Client: The target is the bacterial hydrogenase maturation factor HypA: MHELSLAMDLVEQLTEVAARENASAVTGIHVVIGAMSGVERIPFEFAFPEAARNTPMEGAVLNIEEVPVVIRCSDCCLETEIHNLLMVCPWCNSVSVEVIQGKEFIIKSMEIR

The starting minibinder has 67 residues: DPNRPRKIFVLNVDFPESGSPPLQLFFSEEGVLSPEGAAALERLSEEDRRIALREVERFLEELRRSQ

Modelled complex:
């Protein structure tokens, strides 16, 4: 499962970080998941406890922040949320748009003890 | 208190212009960059390092405001 593999890689990474900080446990993490990241929240929520089992992250609180896709139009300079995955500015119909938010699968913070 | 949880903040930096791999920088709750992060910044090209340092400055300013 894609989300299980991602969760396992995350647990491995963050337990290594905790060890460098001389911590014995990771008690919480704050994850940002973009609508265009390819990671789905619910499958990830089910995968994370399995990945964390029998590790220093077992029982960690998982705080997920979901963010929408935001594009910036280079012709009219407006930024707007889109929900249809059509890469066209809804205001001027330009195709000269850049995704500035929504691709994230990142950690913003972690709590260690 | 040794049992109080400590918070580690993570700054994620992308380099779309150069195509360099993304960089994760770990900071203590006091805003101190890890030694590994400092070494990683030293290894960047001059252009990528300038971008990363601008992002670090912005990040630390926002961190101070939230506390």
């Amino acid at each position: 499962m894609h989300e299980l593999s991602l969760a396992m890689d995350l647990v491995e990474q963050l337990t290594e970080v905790a060890a460098r900080e001389n911590a014995s446990a990771v008690t919480g993490i704050h994850v940002v998941i973009g609508a265009m990241s390819g990671v789905e929240r619910i499958p990830f929520e089910f995968a994370f406890p399995e990945a964390a089992r029998n590790t220093p992250m077992e029982g960690a609180v998982l705080n997920i922040e979901e963010v929408p896709v935001v594009i910036r139009c280079s012709d009219c300079c407006l930024e707007t949320e889109i929900h249809n995955l059509l890469m066209v500015c809804p205001w001027c119909n330009s195709v000269s748009v850049e995704v500035i938010q929504g691709k994230e699968f990142i950690i913003k913070s972690m709590e260690i003890r | 208190d040794p049992n109080r949880p400590r918070k580690i903040f993570v700054l994620n930096v992308d380099f779309p212009e150069s195509g360099s791999p993304p960089l994760q920088l770990f900071f203590s709750e006091e805003g101190v960059l890890s030694p590994e992060g400092a070494a990683a910044l030293e290894r960047l090209s001059e252009e990528d390092r300038r971008i990363a340092l601008r992002e670090v400055e912005r990040f630390l300013e926002e961190l101070r405001r939230s506390q």

Where do they meet?

Consultant: The binder's first strand pairs with the target's strand spanning I106 to I112, while binder Q24, F26 and E36 meet a target helix at Q13, V17 and R20, respectively. All structures and outcomes here come from computation, not experiment.

Client: Take N3F, R6K, N12A and Q24K. N3 grazes target R113, R6 and N12 hydrogen-bond to the backbones of target E21 and I107, and Q24 bonds to Q13. Any binding penalty?

Consultant: Yes, a predicted penalty. K24 adds packing, but K6 and A12 lose those hydrogen bonds and their own packing, which probably costs more.

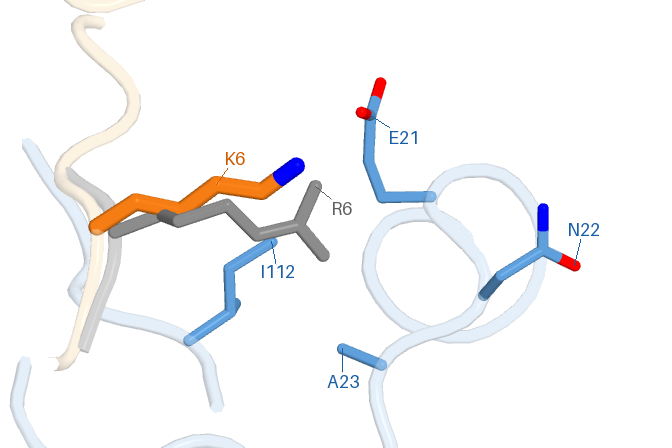
R6K near target E21 and I112, with the old side chain gray, the new one orange and target residues blue. Dashes in these pictures mark polar contacts in a single prediction; the text follows the consensus of the predictions, so the two can differ.

Client: Does R6K with V10L reduce affinity? V10, on the first strand, rests against target I107 and K108.

Consultant: Yes, predicted affinity drops sharply. L10 adds target S109, but K6 again loses the E21 bond, and binder N12 loses its bond to I107. Leucine may sit awkwardly here.

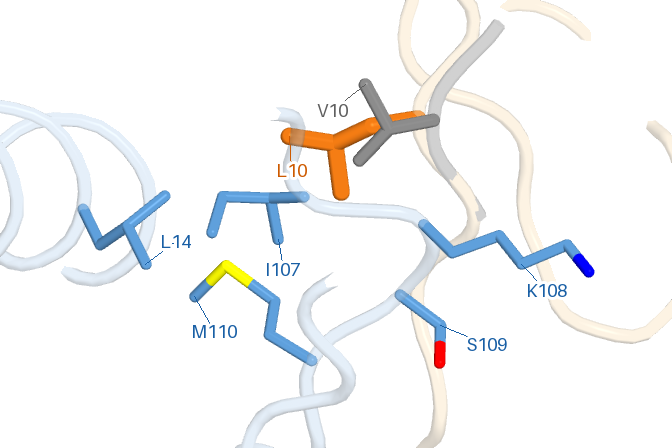
V10L among target L14 and I107 to M110.

Client: What happens with R6Y and F9T? R6 also packs against target I112, while F9 only brushes K108 and S109.

Consultant: Predicted affinity falls. Y6 keeps the I112 contacts and T9 stays peripheral, so the missing bond to target E21 is the likelier cause.

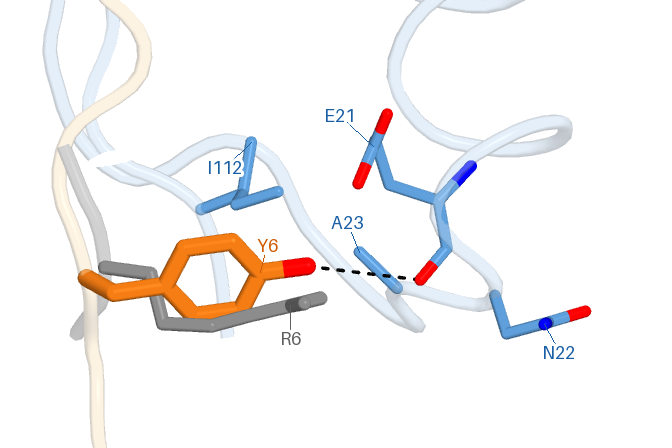
R6Y near target E21 and I112.

Client: Do R6Y and V10D, at the strand positions facing target I112 and I107, weaken the interaction?

Consultant: Yes, severely in the prediction, with no reliable pose. Y6 docked in the previous design, so I suspect aspartate, whose charge is costly to bury beside I107.

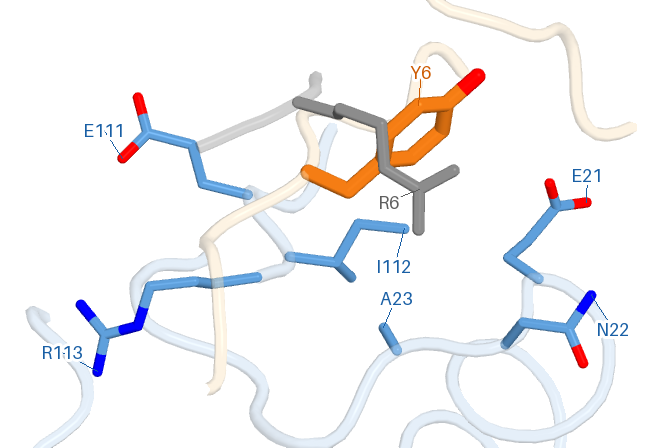
R6Y overlaid on the earlier design's pose, near target E21 and I112.

Client: Next are P5I, K7R, I8L and V10F. P5, in a loop, skims target T27 and I112; K7 touches S109; I8 touches E21, M110 and I112; V10 touches I107 and K108. Any penalty?

Consultant: None; it's a predicted bonus, and this becomes the incumbent, the design to beat. F10 extends to target L14, S109 and M110, and I5 packs against T27, E111 and R113. R7 forms a salt bridge with E111, and R6 with E21, though L8 packs less. Nonpolar burial and charge pairing probably help, but no replacement can claim sole credit.

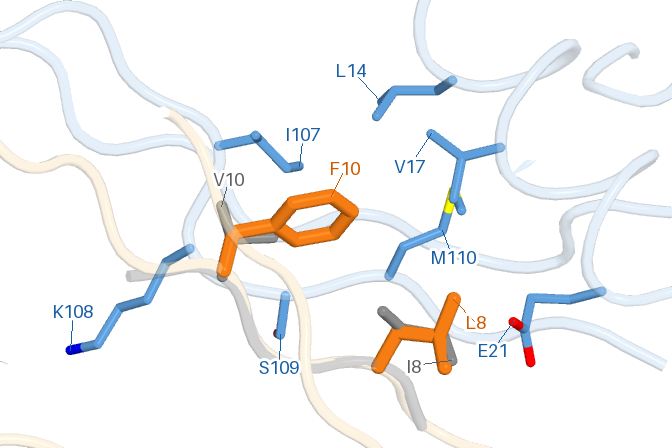
V10F and I8L near target L14, V17, E21 and M110.

Client: Do R4H, I5A and R6M reduce the incumbent's affinity? R4 lightly touches target I112 and R113, I5 lies against T27, E111 and R113, and R6 holds E21.

Consultant: Yes, they are expected to. H4 stays marginal, A5 seems too short to retain the packing, and neutral M6 loses both links to target E21.

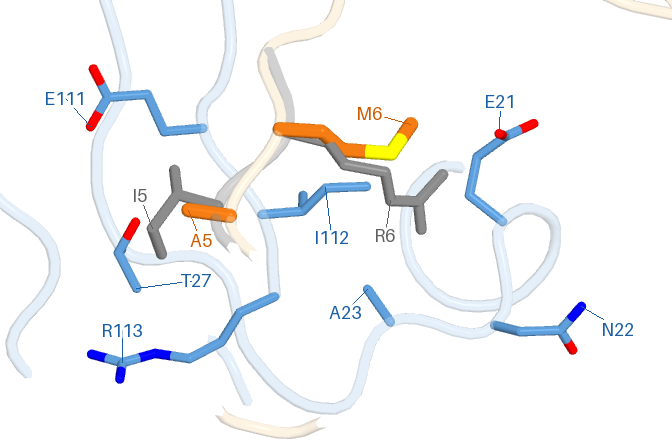
R6M and I5A near target E21, T27 and E111 to R113.

Client: What happens with F26Y and E42A? F26, on the second strand, leans on target V17 and E21; E42, in a helix, has no lasting contact.

Consultant: Predicted affinity rises, giving a new incumbent. Y26 keeps the ring's packing and adds a hydrogen bond to target E21, while F10 now reaches V17. The hydroxyl is the likely benefit, although E42A, still out of contact, could contribute.

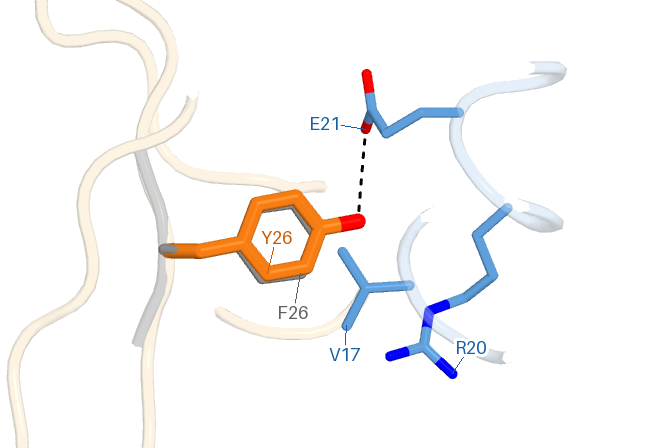
F26Y beside target V17, R20 and E21.

Client: Do L8Y and N12L weaken the interaction? L8 contacts target E21 and I112, and N12 contacts I106.

Consultant: No, it is essentially unaffected in the prediction, so the incumbent stays. Y8 hydrogen-bonds to target E21, but R6 loses its salt bridge there, R7 leaves S109, and L12 only grazes I106. Gains and losses may cancel.

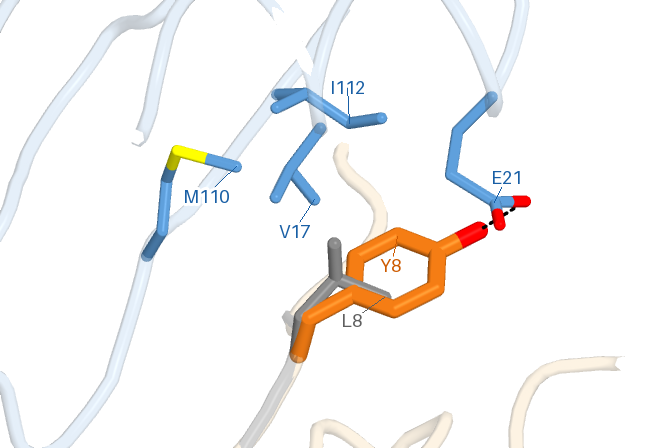
L8Y near target V17, E21, M110 and I112.

Client: Any penalty from P2D, L8W and F10V? P2 brushes target R113, L8 meets E21 and I112, and F10 spans L14, V17 and I107 to M110.

Consultant: Yes, a large predicted one. V10 packs only against target I107 and K108. W8 keeps leucine's contacts, but R6's salt bridge and Y26's hold on E21 disappear, despite new bonds elsewhere. Losing the ring that links the target's helix and strand probably matters.

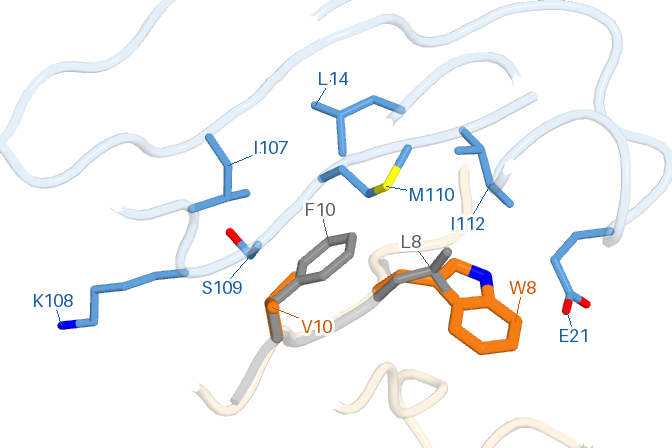
F10V and L8W near target L14, E21, I107 and I112.

Client: Do F9L, N12L and A38E reduce affinity? F9 rests on target S109, N12 on I106, and helical A38 has no stable contact.

Consultant: No, predicted affinity rises, and all three enter the incumbent. L12 packs against target I106, a reasonable nonpolar match, while L9 makes only glancing contact and E38 nothing steady. These contacts don't really explain the gain.

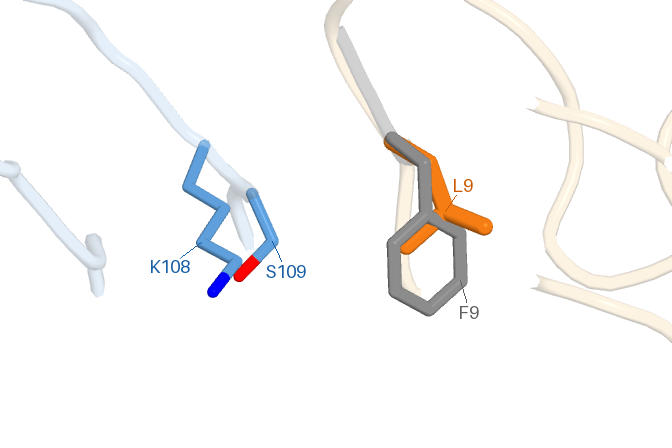
F9L beside target K108 and S109.

Client: What happens with L9N, L12I and Y26H? L9 skims target K108 and S109, L12 touches I106, and Y26 holds V17 and E21.

Consultant: Predicted affinity falls steeply, and the binder shifts. H26 scarcely reaches its partners, I12 moves to target Q13, and F10 loses its backbone bond to K108. The shorter histidine may fail to brace the binder against the target helix.

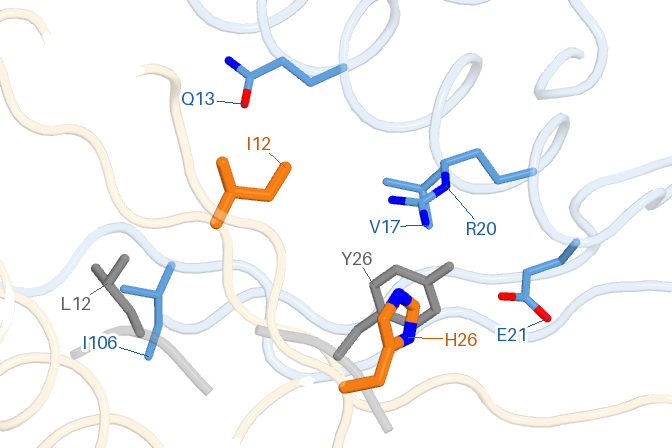
Y26H and L12I near target Q13, V17, E21 and I106.

Client: Do R6H, Q24E and Y26I weaken the interaction? R6 and Y26 both bond to target E21, while Q24 now just brushes Q13 and I107.

Consultant: Yes, greatly in the prediction, which finds no dependable pose. Removing both polar partners of target E21 at once is a plausible cause.

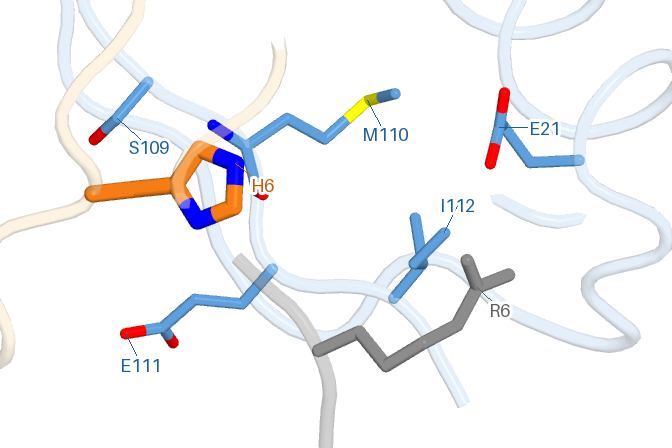
R6H overlaid on the earlier design's pose, near target E21 and I112.

Client: Any penalty from N3K, L8I, F10M and Q24L? N3 and Q24 make fleeting contacts, L8 meets target E21 and I112, and F10 lies between helix and strand.

Consultant: Yes, a heavy predicted penalty. I8 picks up target V17, but M10 loses packing with V17, K108 and S109. Y26's bond to E21 and binder E36's salt bridge to R20 also vanish. Flexible methionine may be a poor substitute for a flat ring.

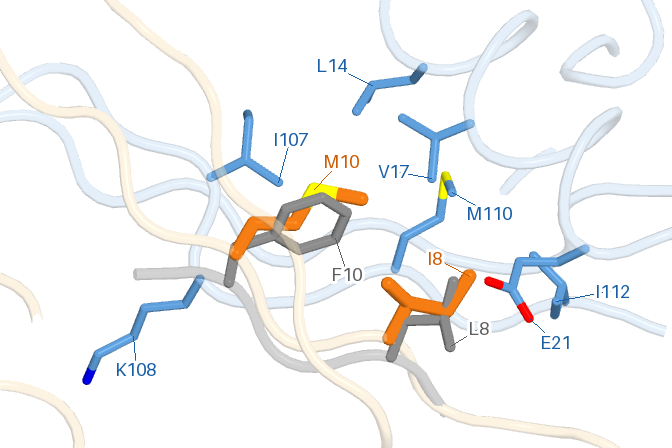
F10M and L8I near target L14, V17, I107 and I112.

Client: Do L8V and F10I reduce affinity? Both old residues reach the target helix, L8 at E21 and F10 at L14 and V17.

Consultant: Yes, substantially, as modelled. Both new side chains pack only against the target strand, the pose moves, and Y26 and E36 lose their polar links to E21 and R20. These beta-branched residues suit strands but seem too short here.

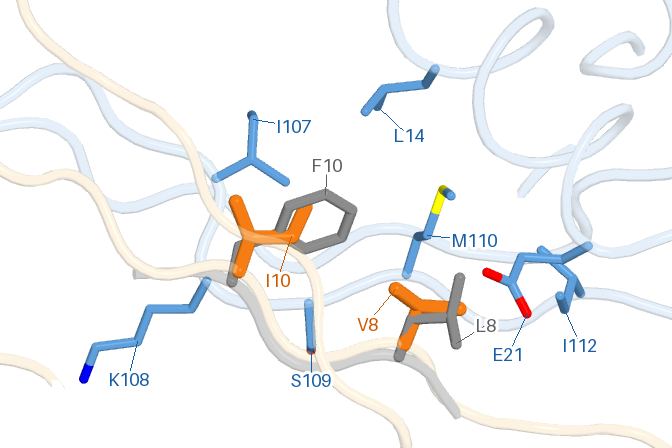
L8V and F10I near target L14, E21, M110 and I112.

Client: What happens with F10M, L12M and Q24H? F10's partners include target V17 and M110, L12 touches I106, and Q24 skims Q13.

Consultant: Predicted affinity falls a long way. M12 keeps target I106 and H24 hydrogen-bonds to Q13, but M10 misses V17 and no longer packs against M110. That again suggests the ring matters.

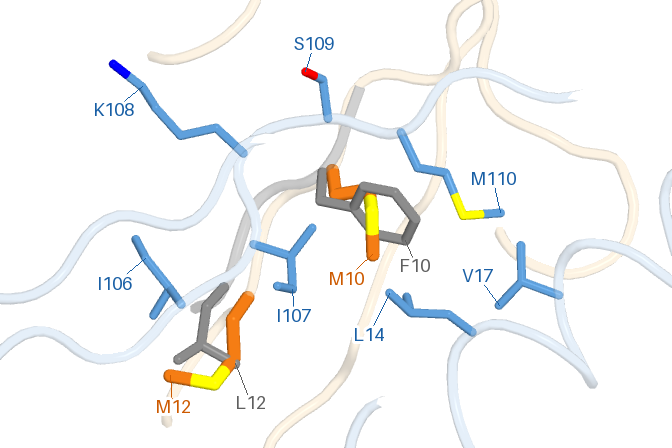
F10M and L12M near target L14, V17, I106 and M110.

Client: Do R7I, Q24R and E36D weaken the interaction? R7 pairs with target E111, E36 pairs with R20, and Q24 hovers by Q13.

Consultant: Yes, the predicted loss is large, with no trustworthy pose. Isoleucine cannot form a salt bridge and aspartate may fall short of one, though R24 could share the blame.

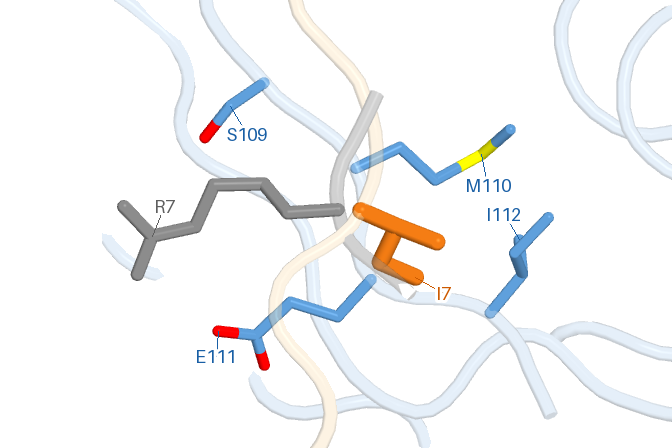
R7I overlaid on the earlier design's pose, near target S109 and E111.

Client: Any penalty from F10D and L12V? F10 sits among target L14, V17, I107 and M110, with L12 against I106.

Consultant: Yes, a severe predicted one, and no convincing complex emerges. As with V10D, a charge on this nonpolar patch is the likely problem.

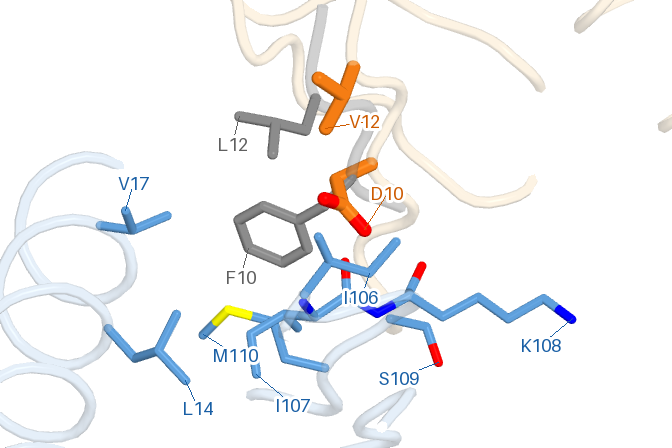
F10D and L12V near target L14, V17, I106 and I107.

Client: Which design comes out best?

Consultant: The incumbent carrying P5I, K7R, I8L, F9L, V10F, N12L, F26Y, A38E and E42A. Its modelled interface is confident, and its predicted binding is far better than the start's: DPNRIRRLLFLLVDFPESGSPPLQLYFSEEGVLSPEGEAALARLSEEDRRIALREVERFLEELRRSQ

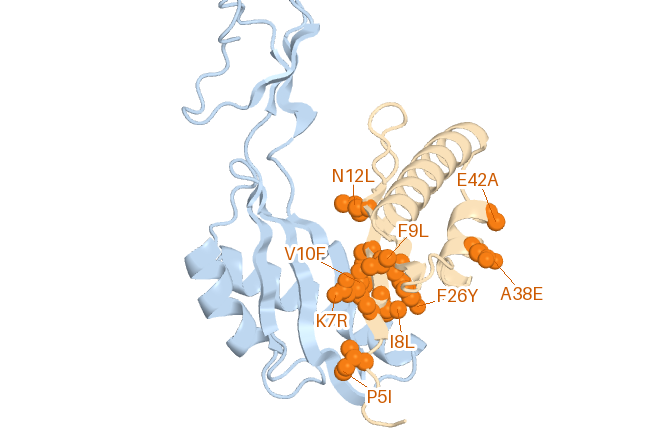
The final complex, with the target pale blue, the binder pale orange and changed side chains as orange spheres.

Client: So what does this target want?

Consultant: The predictions favor a strand whose positions 6, 8 and 10 make backbone hydrogen bonds to target I112, M110 and K108. Position 10 does best with phenylalanine, reaching target L14 and V17. Nonpolar I5, L8 and L12 supply the flanking packing.

Around that core, they favor long charged side chains: binder R6 for target E21, R7 for E111 and E36 for R20. Binder Y26 both covers target V17 and bonds to E21.

Since the replacements came in groups, individual roles remain inferences. The predictions argue against giving up R6 or Y26, shortening I5, or exchanging F10 for an aliphatic residue, methionine or, especially, aspartate.